# Editing a minibinder against a bacterial DUF5615 domain-containing protein

The target is a DUF5615 domain-containing protein from bacteria.

Target sequence: MKFLLDANVRHSVGTFLESEGYDVRFLAGTAEHGLSDSDALALATRESRILITNDKDFGQLIFRQKLPHKGVILFRLSEESRASYLGRLKSIVEMYNDRLVDHFVVVTDEHVRFR

Starting binder: NNKMSKILKKIYNILKEFGDSLSAEELIEIGKIALENLIVQEQAKDKEIREEVSDLKSVIKELEEALENEKADSDIKFLKMEMIEIIKDVVKAQ

Co-folded model of the target and the binder:
Amino acid sequence: MKFLLDANVRHSVGTFLESEGYDVRFLAGTAEHGLSDSDALALATRESRILITNDKDFGQLIFRQKLPHKGVILFRLSEESRASYLGRLKSIVEMYNDRLVDHFVVVTDEHVRFR
Amino acid sequence: NNKMSKILKKIYNILKEFGDSLSAEELIEIGKIALENLIVQEQAKDKEIREEVSDLKSVIKELEEALENEKADSDIKFLKMEMIEIIKDVVKAQ
């Protein structure tokens, strides 16, 4: 699996995925840092990457505008600590693996919803 | 159960025509009706139905909590969009 880490997501989320052997592209600190949400989604789609974000505005792009994607993981955690994000991320990657591809996946503290 | 299937068809038409204009409270009520119907249909023990039941329960709970805790309008807007998509997919699959 390949990932694109949205600029607003903690860097350690991406470095954890790299430590597990995944190909990760980071938006933060690059020329692409200022991409609009639709351009970031297009980039992830073009490169066959699952977009990782905490920006619920991607719901509008996918549910209403029907933009194509190769997977989106939206974090909606009550605690925004490094430990909470890494703990949930590790769990969902181990449990769902390539099922995360081509889906809009909403991750809460206690549930994972797929669309 | 023909009565429950008829109810689901009415729900689909309401969401298709008026979904985005419904209040969060109205959507929660509709979601609970759809959930009750799905639980009855769980007699077929279909894995996909069980997952849809679980997702619908989860998004209803989250939207109820968002209203109770007076979360931002953008949170409520997102949850409404997600719930509408879940209900439409469930109803269309029936």

All structures and effects on binding here are computed predictions, and none has been measured.

## Round 1: Asp55Thr and Ile84Asp

Binder Asp55 lies against target Arg113, hydrogen-bonds to His111 and the Phe114 backbone, and salt-bridges Arg115. Binder Ile84 only grazes target Arg64.

The pair is predicted to be damaging. Thr55 keeps only the Arg113 contact. Asp84 gains a salt bridge to Arg64, but binder Asp20 loses its own, so the new acid probably offers little to offset the missing polar bonds.

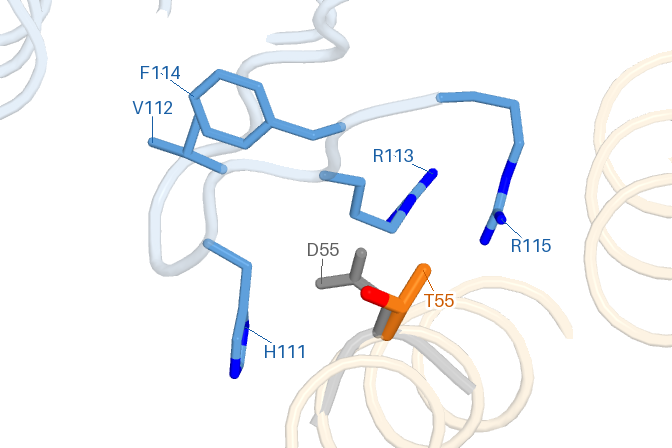
Asp55Thr beside target His111 and Arg113 to Arg115, with the old side chain gray, the new one orange and target residues blue. Throughout, dashed lines are the polar contacts of just the one model drawn; the discussion ignores those that don't recur across predictions.

## Round 2: Asp55Tyr and Ser58Gln

Both positions are on binder helix 4. Asp55 holds the target strand around Phe114, while Ser58 touches target His111 and hydrogen-bonds to Arg113.

Predicted affinity falls sharply, and the binder has no reliable placement. Enlarging two neighbors at once may crowd the strand, though either edit could be responsible.

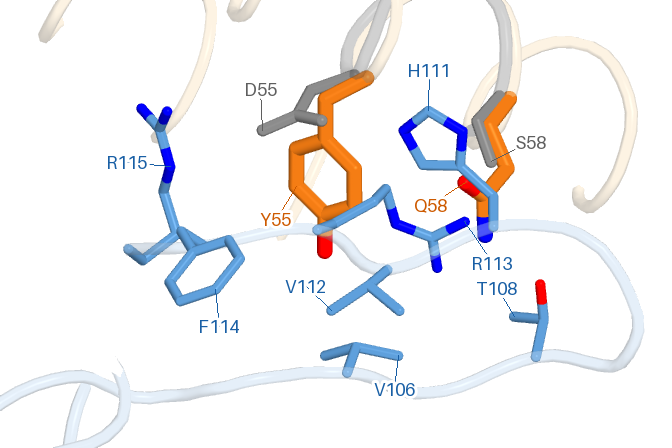
Asp55Tyr and Ser58Gln overlaid on the earlier pose, near target His111, Arg113 and Arg115.

## Round 3: Glu51Met and Asp75Gln

Binder Glu51, on helix 4, pairs with target Arg99. Asp75, on helix 5, salt-bridges target Lys56 and Arg76.

The result is a large predicted loss, with no dependable model of the complex. Both replacements are neutral, so the likely cost is lost charge pairing with a basic surface.

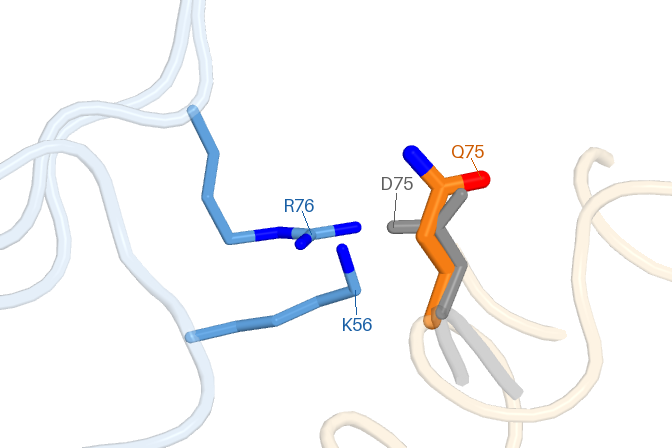
Asp75Gln overlaid on the earlier pose, with target Lys56 and Arg76.

## Round 4: Asn2Lys and Ser74Asp

Binder Asn2, on helix 1, makes no lasting contact with the target. Ser74, on helix 5, hydrogen-bonds to target Lys56.

This pair is predicted to be advantageous and becomes the current lead. Asp74 rests against Lys56 and forms a salt bridge, while Lys2 stays off the interface. Turning a neutral hydrogen bond into a charge pair is the plausible reason, although the edits are not tested separately.

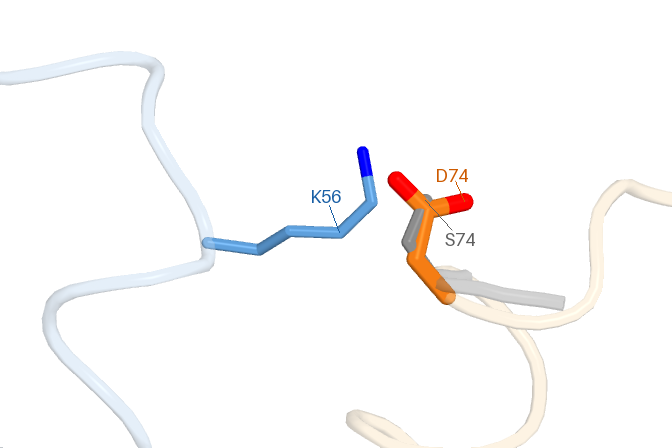
Ser74Asp next to target Lys56.

## Round 5: Glu62Asn and Phe78Met

Binder Glu62, on helix 4, salt-bridges target Arg76 and Arg113. Phe78, on helix 5, nestles among target Lys56, Gly59, Leu74, Arg76 and Phe104.

The variant scores far below the current lead, and its position on the target is uncertain. Asparagine lacks glutamate's charge and reach, and flexible methionine may fill the hydrophobic patch less well than a flat ring.

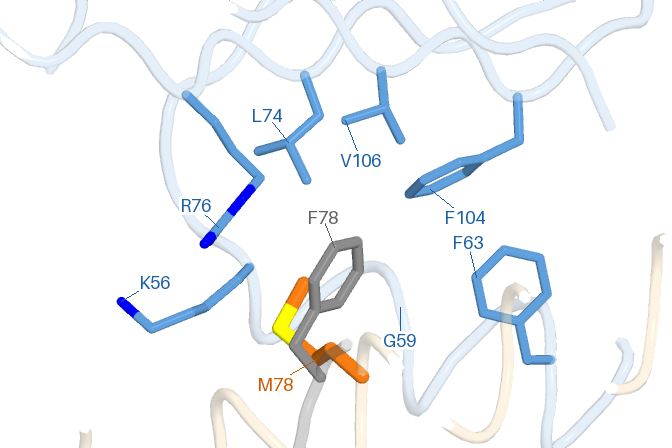
Phe78Met overlaid on the earlier pose, among target Lys56, Leu74, Arg76 and Phe104.

## Round 6: Asp20Ser and Phe78Ile

Binder Asp20 reaches from helix 1 to pair with target Arg64. Phe78 covers the patch around target Leu74 and Phe104.

These edits are expected to reduce affinity greatly, and no convincing pose emerges. Isoleucine is hydrophobic but short and branched, so it may fit the ring's space poorly. Serine also gives up a salt bridge.

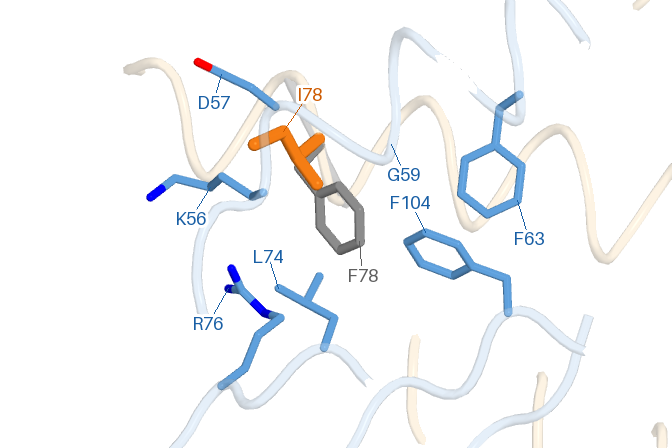
Phe78Ile overlaid on the earlier pose, near target Phe63, Leu74 and Phe104.

## Round 7: Lys45Glu and Asp73Glu

Neither binder Lys45, on helix 3, nor Asp73, on helix 5, keeps in touch with the target.

Predicted affinity rises, and both edits join the current lead. Neither glutamate engages the target, so contacts do not explain the gain. A more negative binder might suit this basic surface, but that is conjecture.

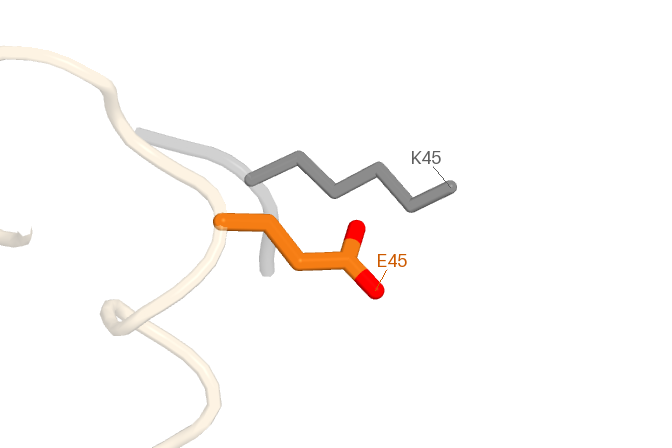
Lys45Glu, with no target residue close enough to be drawn.

## Round 8: Phe78Glu and Glu85Lys

Binder Phe78 sits over target Leu74, Phe104 and Val106. Further along helix 5, Glu85 touches target Phe63 and salt-bridges Arg64 and Lys66.

The combination is predicted to be severely damaging, leaving no trustworthy pose. It probably puts a carboxylate into a hydrophobic patch and a positive charge beside basic residues, and either could be costly.

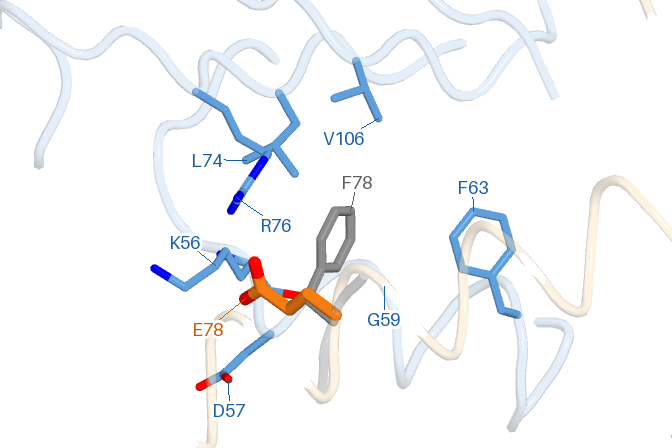
Phe78Glu overlaid on the earlier pose, near target Phe63, Leu74 and Val106.

## Round 9: Glu51Gln and Val59Glu

On binder helix 4, Glu51 salt-bridges target Arg99 and Val59 leans against target Arg113.

A large predicted loss follows. Gln51 retains a hydrogen bond to Arg99, and Glu59 adds a salt bridge to Arg113. However, binder Phe78 loses target Val106, and binder Glu85 loses target Lys66. Binder Glu62 and Glu82 already pair with Arg113 in the starting design, so another acid may crowd them while the Arg99 link weakens.

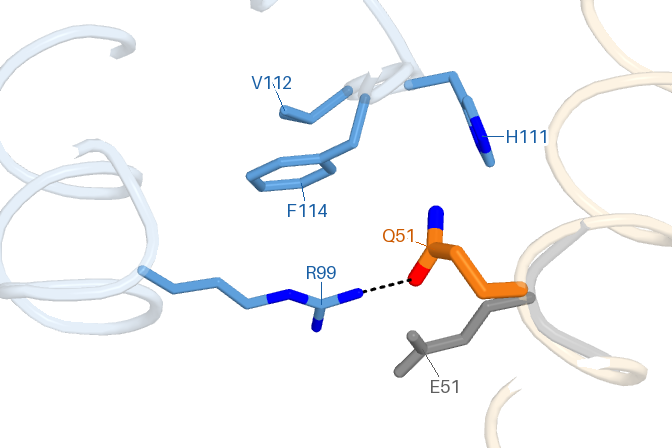
Glu51Gln with target Arg99, His111 and Phe114.

## Round 10: Glu52Gln and Asp55Met

Binder Glu52, on helix 4, pairs with target Arg115. Asp55 touches target Arg113 and hydrogen-bonds to His111 and the Phe114 backbone.

This variant scores below the current lead. Gln52 leaves the interface, and Met55 lies against Arg113 and Phe114 without the hydrogen bonds. Binder Glu85 switches from target Lys66 to Arg115. The added nonpolar contact apparently falls short of replacing the polar ones.

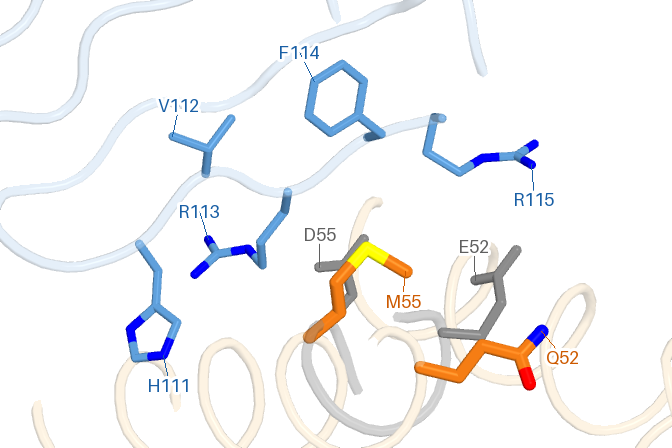
Asp55Met and Glu52Gln along target His111 to Arg115.

## Round 11: Glu52Tyr and Asp55Tyr

The same binder acids change: Glu52, partner of target Arg115, and Asp55, bonded to target His111 and Phe114.

The pair is predicted to be tolerated, with about the same outcome as the current lead, which stays in place. Tyr52 makes no lasting contact, but Tyr55 spreads across target Phe63, Arg113, Phe114 and Arg115. That broad packing may offset lost polar bonds, including binder Glu51's with target Arg99. Tyr55 alone therefore need not explain round 2, which had a different partner edit and background.

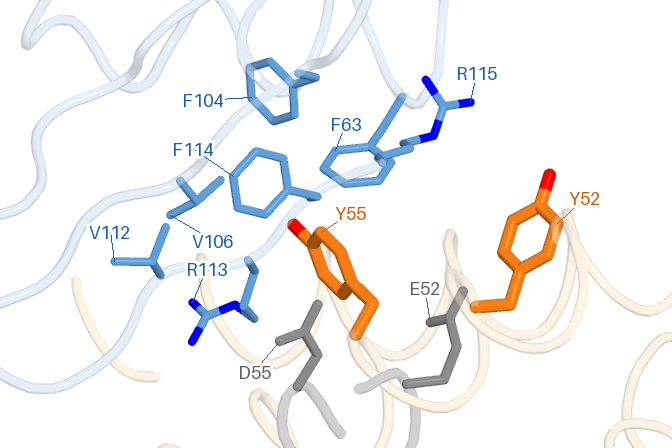
Asp55Tyr and Glu52Tyr near target Phe63 and Arg113 to Arg115.

## Round 12: Asp55Asn and Ile86Val

Binder Asp55 hydrogen-bonds to target His111 and Phe114, while Ile86, on helix 5, rests against target Arg115.

Predicted affinity falls steeply. Val86 still reaches Arg115, but Asn55 only touches Arg113. Asparagine has aspartate's shape without its charge, and offers none of tyrosine's broad packing. That may be the problem, though the smaller valine could contribute.

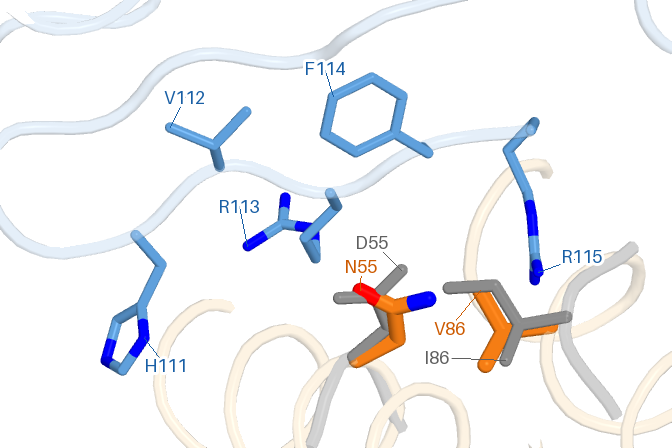
Asp55Asn and Ile86Val near target His111, Phe114 and Arg115.

## Round 13: Phe78Lys and Leu79Gln

Binder Phe78 occupies the patch around target Leu74 and Phe104. Its neighbor Leu79 brushes target Arg76 and Arg113.

The edits are expected to reduce affinity heavily, and the complex cannot be modelled with confidence. Lysine would replace the ring with a positive charge near target Lys56 and Arg76, a likely mismatch. Gln79's share is unknown.

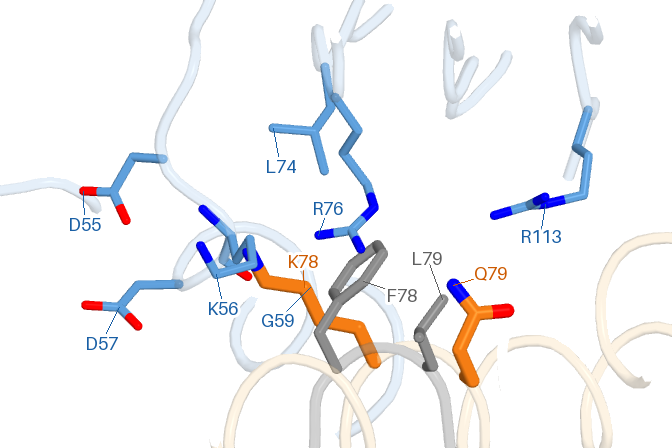
Phe78Lys and Leu79Gln overlaid on the earlier pose, near target Lys56, Leu74, Arg76 and Arg113.

## Round 14: Asp20Glu and Phe78Met

Binder Asp20 salt-bridges target Arg64, and Phe78 contacts the target's Leu74, Phe104 and Val106 patch.

This is a major predicted loss, again without a credible pose. Glu20 preserves the charge, so suspicion falls mainly on losing the ring, as in round 5. The longer acid cannot be cleared, however.

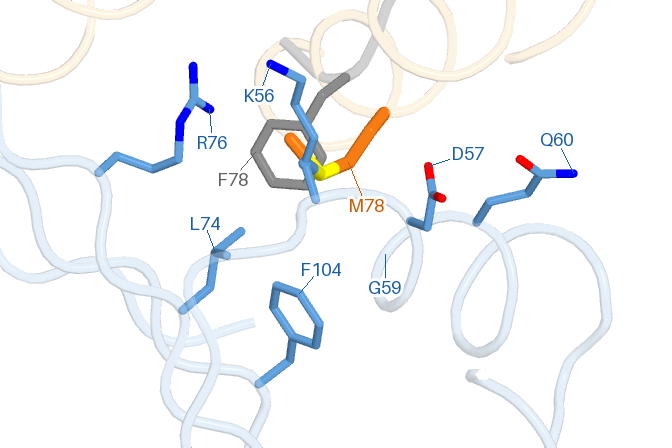
Phe78Met among target Lys56, Leu74, Arg76 and Phe104.

## Round 15: Glu51Lys and Glu52Gly

These adjacent binder glutamates pair with target Arg99 and Arg115, respectively.

The variant scores far below the current lead. Lys51 hydrogen-bonds to the target's Phe114 backbone but sits near the like-charged Arg115, and Gly52 makes no lasting contact. Binder Asp55 loses its backbone bond, and binder Asp74 its bridge to target Lys56. Charge repulsion and a helix loosened by glycine are both plausible causes.

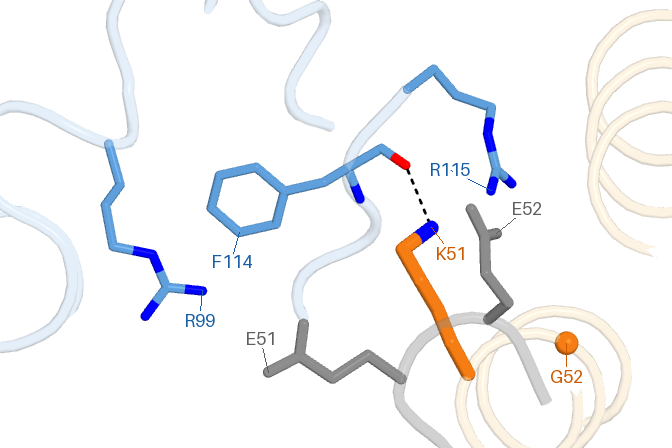
Glu51Lys and Glu52Gly near target Arg99, Phe114 and Arg115.

## Round 16: Leu8Lys and Leu79Phe

Binder Leu8, on helix 1, lies away from the interface, and Leu79 only skims target Arg76 and Arg113.

Predicted affinity falls. Lys8 stays clear of the target, and Phe79 makes no closer contact than leucine. Binder Glu62 trades its salt bridge with target Arg76 for a hydrogen bond to Thr108. The larger ring may nudge it aside, or Lys8 may disturb the binder's own packing.

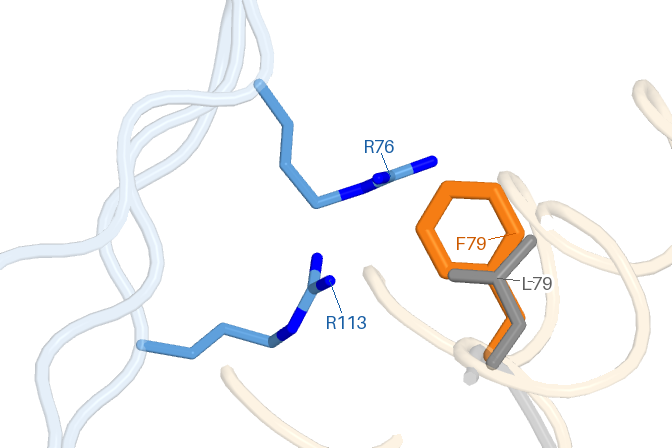
Leu79Phe beside target Arg76 and Arg113.

## Round 17: Glu52Ala and Glu62Leu

Binder Glu52 pairs with target Arg115, and Glu62 with both Arg76 and Arg113.

The pair is predicted to be highly damaging, with no well-defined placement. Since round 11 tolerates losing Glu52, the likelier cause is leucine's inability to balance the arginines beside position 62.

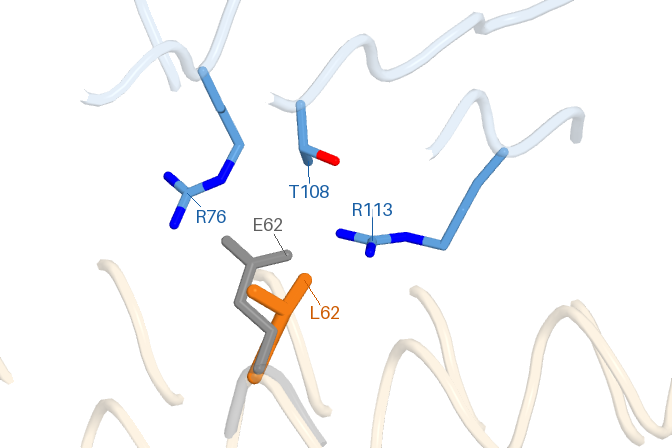
Glu62Leu overlaid on the earlier pose, with target Arg76, Thr108 and Arg113.

## Round 18: Val59Ile and Asp89Asn

Binder Val59 touches target Arg113, and Asp89, on helix 5, salt-bridges target Arg115.

The outcome is a predicted loss. Ile59 keeps the Arg113 contact, but Asn89 lets go of Arg115. The missing charge pair is the simplest explanation, though extra bulk at 59 may matter, since nearby binder Asp55 and Ser58 also lose contacts.

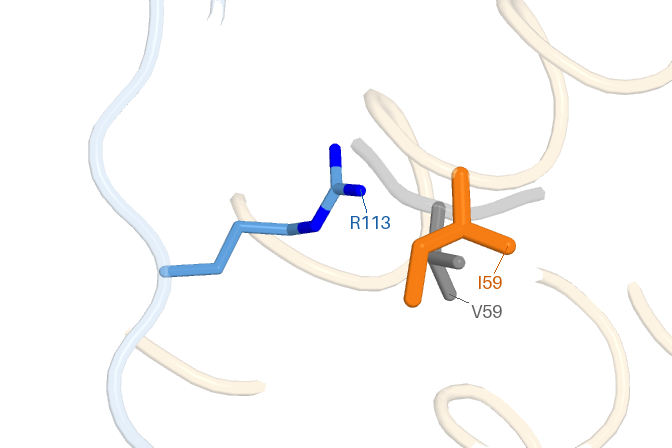
Val59Ile against target Arg113.

## Round 19: Leu38Pro and Ser58His

Binder Leu38, on helix 3, has no regular target partner. Ser58 touches target His111 and Arg113 and hydrogen-bonds to the latter.

The edits are expected to enhance affinity, and both enter the current lead. Pro38 stays off the interface, while His58 lies against target His111 and hydrogen-bonds to it. Binder Phe78 gains target Phe63, though binder Glu52 loses its salt bridge and Asp55 its backbone bond. The histidine pairing may drive the gain, but an indirect effect of proline remains possible.

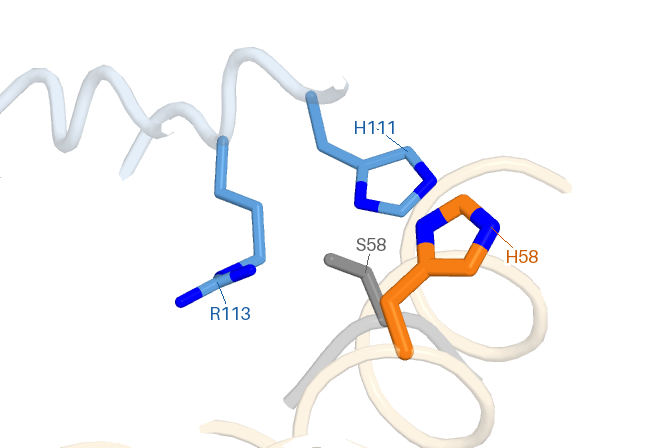
Ser58His with target His111 and Arg113.

## The resulting design

The best design overall carries Asn2Lys, Leu38Pro, Lys45Glu, Ser58His, Asp73Glu and Ser74Asp. It scores far above the start in predicted binding, with a confidently modelled interface.

Final binder: NKKMSKILKKIYNILKEFGDSLSAEELIEIGKIALENPIVQEQAEDKEIREEVSDLKHVIKELEEALENEKAEDDIKFLKMEMIEIIKDVVKAQ

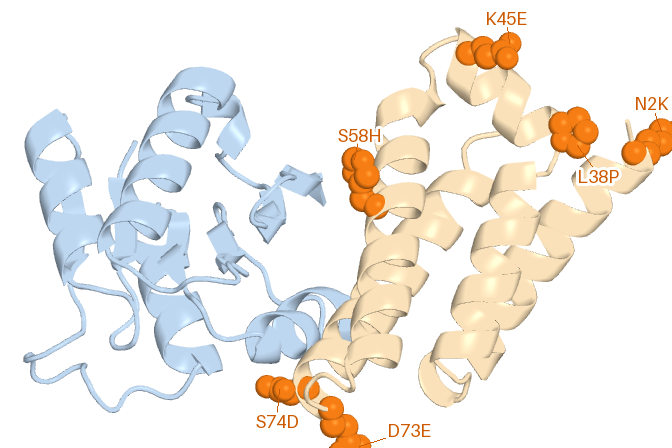
The final complex, with the target pale blue, the binder pale orange and side chains that differ from the start as orange spheres.

## What this target wants

The predictions favor an aromatic anchor surrounded by acids, carried mainly on binder helices 4 and 5. Because edits come in pairs, each position's role is inferred.

Binder Phe78 is the anchor, covering target Phe63, Leu74, Phe104 and Val106. Every variant replacing it, whether with methionine, isoleucine, glutamate or lysine, brings a large predicted loss. Binder Met81 and Ile86 add nonpolar contact nearby.

Around that anchor, the models favor binder carboxylates matched to the target's basic residues: Asp74 and Asp75 for Lys56, Glu62 for Arg76 and Arg113, Glu82 for Arg113, Asp20 and Glu85 for Arg64, Glu51 for Arg99, and Asp89 for Arg115. Binder Glu52 looks more dispensable.

Along the target's His111 to Arg115 strand, the predictions favor histidine at binder position 58, valine at 59 and aspartate at 55, where tyrosine's broad packing is a possible alternative.

They argue against replacing the anchor ring, neutralizing or reversing the paired acids, and adding acids beside arginines that already have partners.